Changing an antibody against a STAS/SEC14 domain protein

The starting design is an antibody Fv, a paired VH and VL, set against a STAS/SEC14 domain-containing protein from Owenweeksia hongkongensis. Nothing here comes from a binding experiment: every structure and outcome is a prediction.

Target sequence: MKHVFRILPEHKLIIELCGSSFGLDDYIEFKKREITHPDFNPEYDILSDLRCSNFTVPAKDVHKMVTFFKESIRLDIDRKGCLLTLEPLQTAYSMLFEKHMTDSIVTWKVCTTEVEALSWLHYPLSLTKLEEILEELKSESLM

Starting design: VH: EVQLQQSGAELVRPGALVKLSCKASGFSLKRRYMHWVKQRPEQGLELIGWINTKNGEIIYDPKFQDKASITADTSSNTAYLQLSSLTSEDTAVYYCARLVSSRISYWGQGTTLTVSS VL: DIKMTQSPSSMSASLGESVTITCKASRDLLRSLSWYQQKPWKSPKTLIYYAIHLADGVPSRFSGSGSGQDYSLTISSLESDDTATYYCLQLFSETHTFGSGTKLELK

Residues are numbered sequentially along each chain, without an antibody numbering scheme. VH sits mostly on target loops, where VH R31, R98 and R103 form salt bridges with target D78, D76 and E43, and CDR-H2 reaches target T102 to S104. VL covers a helical patch that includes target K32, T36, F68 and S72, along with the loop from P38 to P42. The third CDRs of both chains meet at target R74. Each variant is compared with the parent sequence, meaning the best design up to that point.

1. What does VL H53N do in CDR-L2? Result: the variant is predicted to bind worse. VL H53 hydrogen bonds to the backbone of target F40, and with asparagine the complex cannot be placed with confidence. Asparagine can also make hydrogen bonds, so the reach or shape of the histidine ring may be what matters. The parent sequence keeps H53.

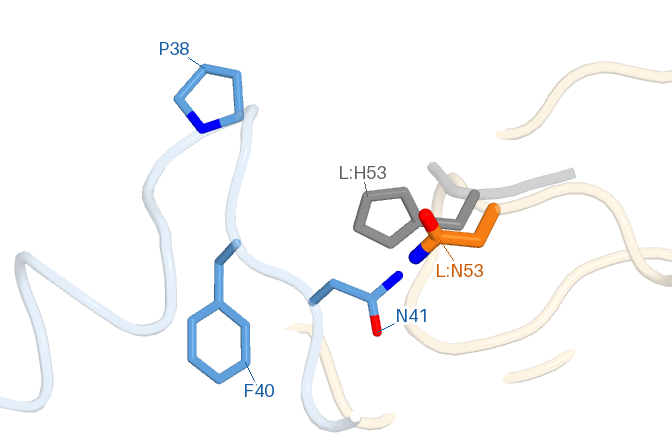
VL H53N beside target P38, F40 and N41, with the old side chain gray, the new one orange and target residues blue. These views use one predicted model apiece and draw its polar contacts as dashes; the text follows the consensus of the predictions, so the two can differ.

2. How does VL R31N fare in CDR-L1? Result: a predicted gain. The arginine lies against target T36 and hydrogen bonds to its backbone, while the asparagine only grazes target I35 and T36. Next door, VL L30 picks up contact with T36. A shorter, neutral side chain may let the loop settle against the helix, which could be worth more than the lost bond. VL R31N joins the parent sequence.

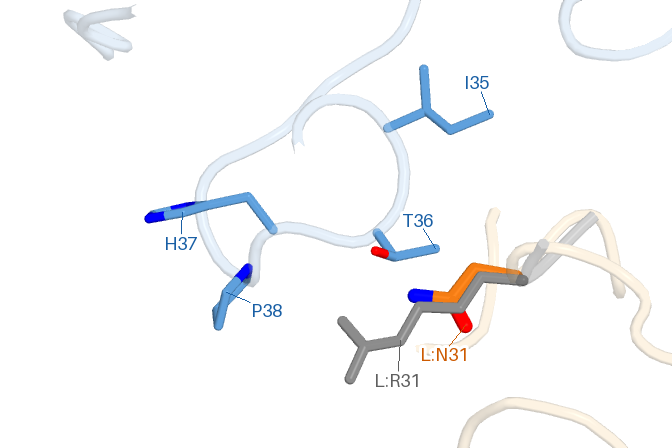
VL R31N with target I35, T36, H37 and P38.

3. What happens with VH R31I in CDR-H1? Result: it scores below the parent sequence. The salt bridge to target D78 disappears, and isoleucine finds no lasting contact in its place. VH Y33, K54 and V100 also lose their packing against target L75, S104 and I77, respectively. A short hydrocarbon cannot pair with an aspartate, and losing that link seems to loosen the surrounding loops. The arginine stays.

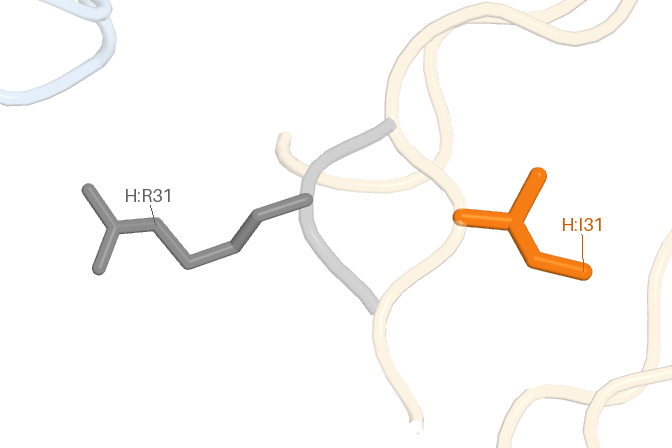
VH R31I, with the old binder laid onto the new pose and no target residue near enough to draw.

4. How does VL F92Y in CDR-L3 compare? Result: predicted binding is about the same. Tyrosine rests on target S72 as phenylalanine does, and the backbone at this position still hydrogen bonds to target R74. The added hydroxyl finds no partner on the target, and VL H96 loses its hydrogen bond to R74 at no evident cost. The change is not kept.

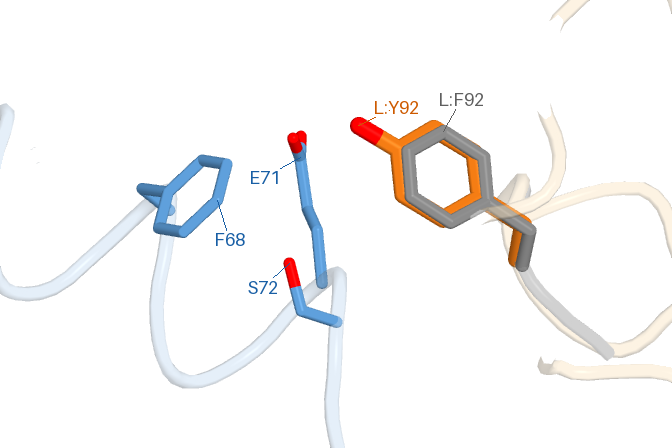
VL F92Y with target F68, E71 and S72.

5. What comes of VH V100H + VL H53P, in CDR-H3 and CDR-L2? Result: a large predicted loss. In the parent sequence, VH V100 packs against target D76 and I77, and VL H53 bonds to the backbone of target F40. The variant has no reliable pose. Histidine may be too bulky for the valine's place, while proline cannot donate a hydrogen bond and restricts the loop. Either change could be responsible, and both are dropped.

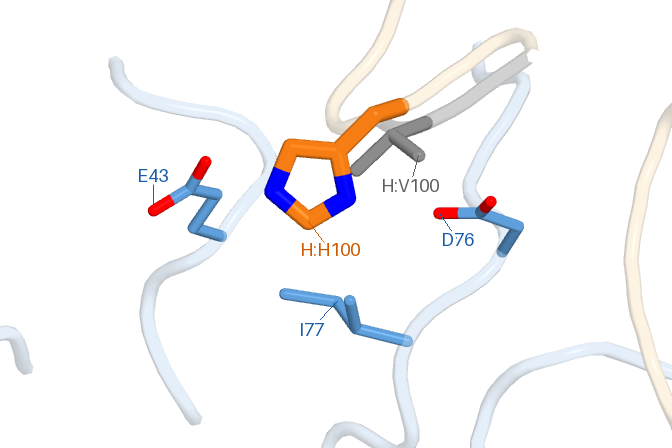
VH V100H with target E43, D76 and I77.

6. What is the effect of VL L30M in CDR-L1? Result: the predicted effect is negative. The leucine nestles among target K32, I35, T36 and F68, all on helices. With methionine, the binder's position becomes uncertain. Methionine is similarly hydrophobic but unbranched and more flexible, so it may fill this patch less snugly. Leucine remains.

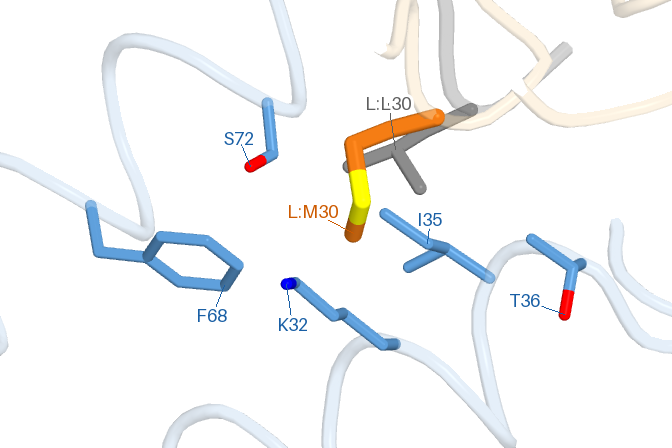
VL L30M with target K32, I35, T36, F68 and S72.

7. How does VH L99Y play out in CDR-H3? Result: the variant is predicted to bind far worse. VH L99 lies against target R74, and the tyrosine version gives no trustworthy arrangement of the complex. Aromatic rings often stack well on arginine, but this one is surrounded by loops from both chains, and a larger side chain plausibly crowds them. The parent sequence is unchanged.

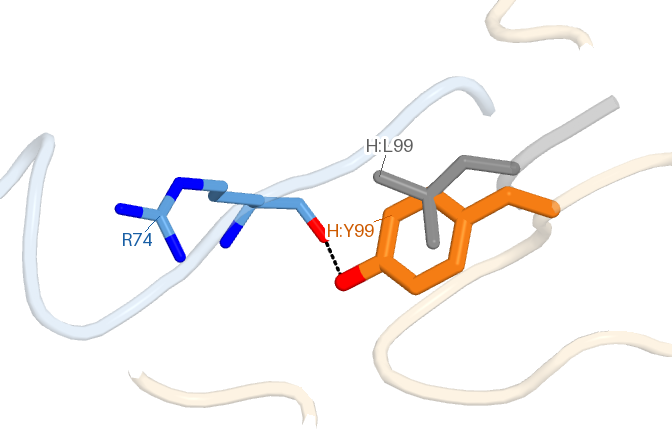
VH L99Y with target R74.

8. What does VL L30F do in CDR-L1? Result: it scores far below the parent sequence. Leucine's fit against target K32, I35, T36 and F68 again gives way to an uncertain pose. A rigid ring may be too large for the space. Together with the methionine variant, this suggests that the patch selects for shape as well as hydrophobicity. VL L30 is retained.

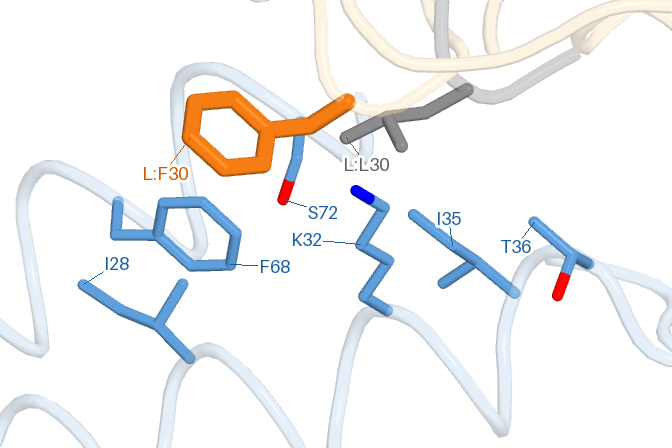
VL L30F with target I28, K32, I35, T36, F68 and S72.

9. What happens with VL S93G in CDR-L3? Result: the predicted effect is positive. Serine only brushes target R74, whereas the glycine backbone hydrogen bonds to R74 and to the backbone of target E71. VL F92 gives up its own backbone bond to R74, and VH W50 now packs against that arginine. Glycine allows backbone angles that other residues disfavor, which probably helps the loop turn toward the target. VL S93G is carried forward.

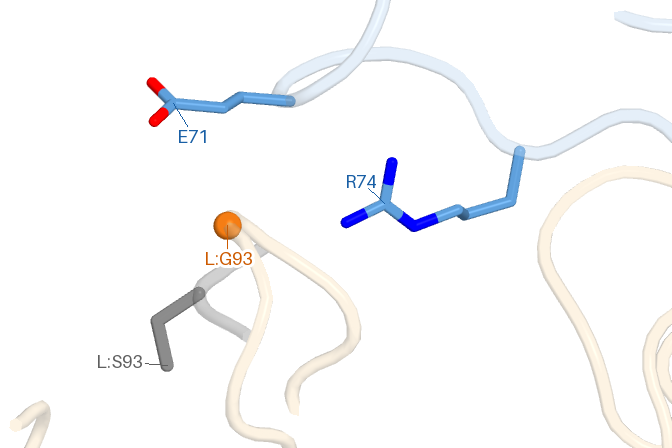
VL S93G with target E71 and R74.

10. How does VH V100T + VL Y50W fare, in CDR-H3 and CDR-L2? Result: a large predicted gain. The tryptophan keeps tyrosine's packing on target F40 and P42, extends it to I35 and hydrogen bonds to the I35 backbone. Its broad ring and NH donor appear well suited to a hydrophobic patch with an available carbonyl. The threonine, close to valine in shape but polar, stays on target D76 and loses I77. Elsewhere, VH R32 trades its packing and backbone bond at D76 for a salt bridge, VH N52 bonds to the backbone of target D103, VH R31 meets target I77, and VH Y33 leaves target L75. Neither change is tested alone, so the credit cannot be divided. Both enter the parent sequence.

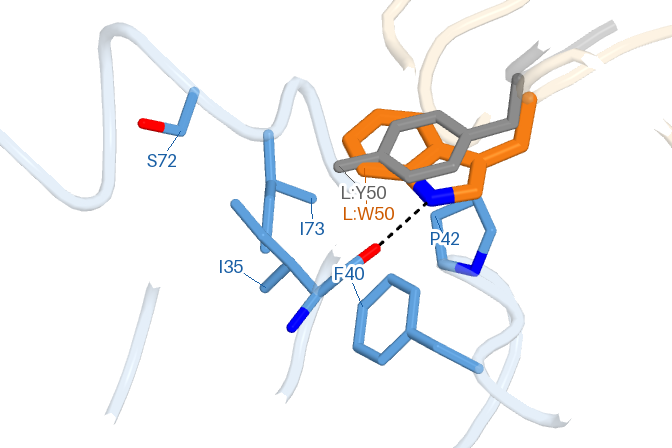
VL Y50W with target I35, F40, P42, S72 and I73.

11. What comes of VH R31Y + VL L30V, in CDR-H1 and CDR-L1? Result: the pair is predicted to bind much worse. By now VH R31 hydrogen bonds to target T107 and the backbone of I105, and packs on I77. Tyrosine keeps only the I77 contact. The shorter valine at VL 30 still touches target I35 but loses K32, T36 and F68. Both positions shed contacts, and each has already proved sensitive on its own, so both may contribute. Neither change is kept.

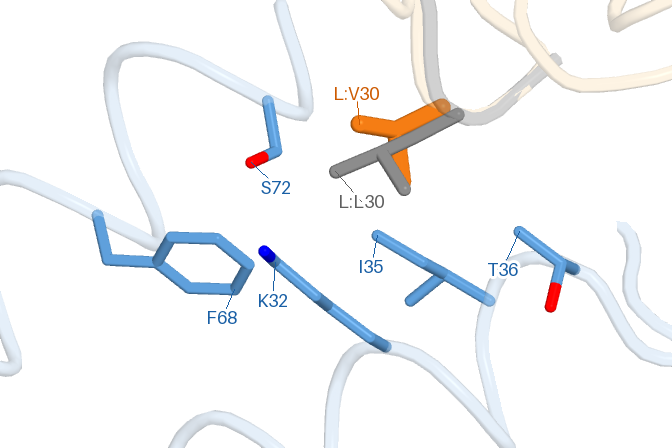
VL L30V with target K32, I35, T36, F68 and S72.

12. How does VL F92L in CDR-L3 compare? Result: it scores about level with the parent sequence. Phenylalanine packs on target S72, while leucine makes only glancing contact with E71 and S72. VH Y33 gains packing on target L75 and D76, but the VH R32 salt bridge to D76 goes, as do the contacts of VH R31 with target I77 and VL Y49 with target E43. With tyrosine also neutral, the exact side chain at VL 92 seems to matter little. F92 stays.

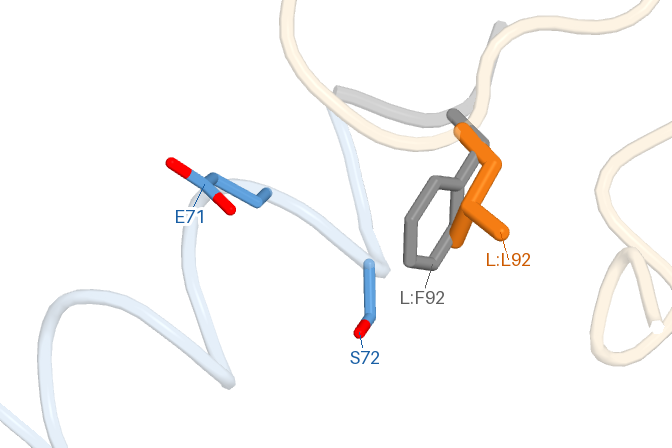
VL F92L with target E71 and S72.

13. What is the effect of VH I104S in CDR-H3? Result: the variant is predicted to bind better. Neither isoleucine nor serine holds a steady contact with the target, so local contacts do not explain the gain. Elsewhere, VH R31 leaves target I77, I105 and T107 as it regains its salt bridge with D78. VH R98 packs against target D76, and VH S101 bonds to the backbone of target R74. The smaller, polar residue may act indirectly by letting CDR-H3 resettle. VH I104S is adopted.

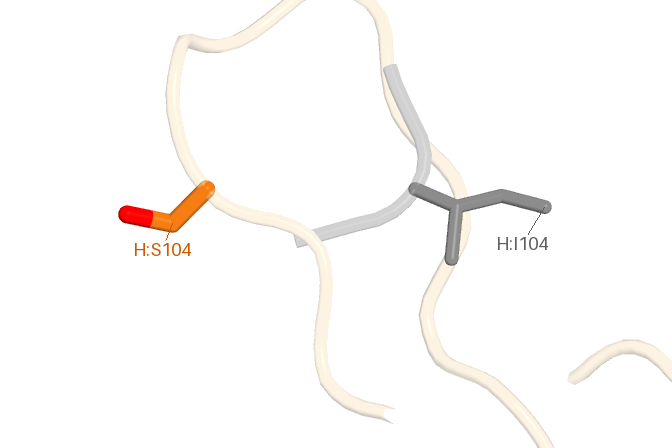
VH I104S, with the old binder laid onto the new pose and no target residue within drawing range.

14. What does VH Y33F do in CDR-H1? Result: predicted binding is essentially unchanged. Tyrosine packs on target R74. Phenylalanine keeps that contact, adds L75 and D76, and hydrogen bonds to D76 through its backbone. The hydroxyl appears dispensable, yet the extra contacts bring no clear advantage. The parent sequence keeps Y33.

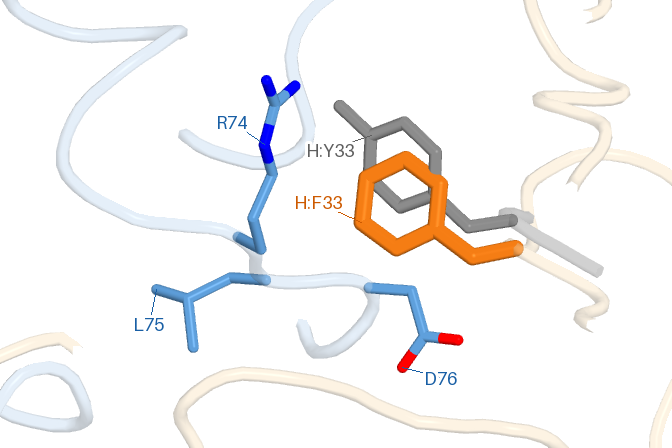
VH Y33F with target R74, L75 and D76.

The best design overall is variant 13, which carries VH V100T + I104S and VL R31N + Y50W + S93G. It is predicted to bind far better than the starting design, and its interface is modelled with confidence.

Final design: VH: EVQLQQSGAELVRPGALVKLSCKASGFSLKRRYMHWVKQRPEQGLELIGWINTKNGEIIYDPKFQDKASITADTSSNTAYLQLSSLTSEDTAVYYCARLTSSRSSYWGQGTTLTVSS VL: DIKMTQSPSSMSASLGESVTITCKASRDLLNSLSWYQQKPWKSPKTLIYWAIHLADGVPSRFSGSGSGQDYSLTISSLESDDTATYYCLQLFGETHTFGSGTKLELK

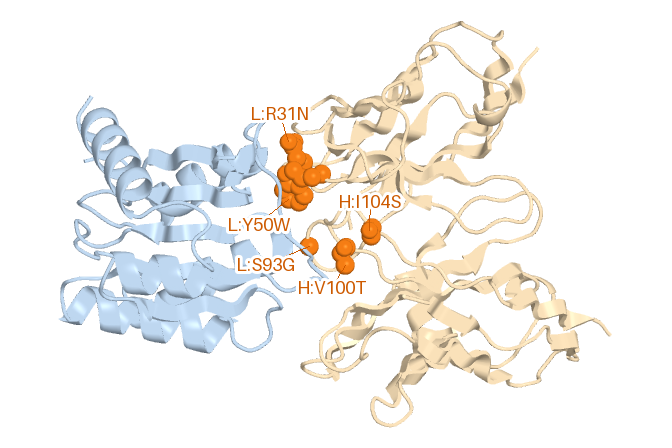
The whole final complex, with the target pale blue, the binder pale orange and side chains that differ from the start shown as orange spheres.

What does this target want from a binder? On the VL side, the predictions favor closely fitted hydrophobic groups: leucine at VL 30 against target K32, I35, T36 and F68, and tryptophan at VL 50 against target I35, F40, P42 and I73, though the tryptophan's support comes from its pairing with VH T100. They also favor a short, neutral asparagine at VL 31 and histidine at VL 53, bonded to the target F40 backbone.

At the center, target R74 is held by VH Y33, W50 and S101 and by VL G93 and H96. Small residues nearby, glycine at VL 93 and serine at VH 104, are favored, probably for the loop shapes they allow. Around this center, the acidic target residues D78, D76 and E43 pair with arginines at VH 31, 98 and 103, of which only the first is tested by substitution.

VL 92 tolerates tyrosine or leucine, and VH 33 tolerates phenylalanine. The predictions argue against reshaping VL L30, replacing VL H53, removing the arginine at VH 31 or putting a bulky ring at VH 99.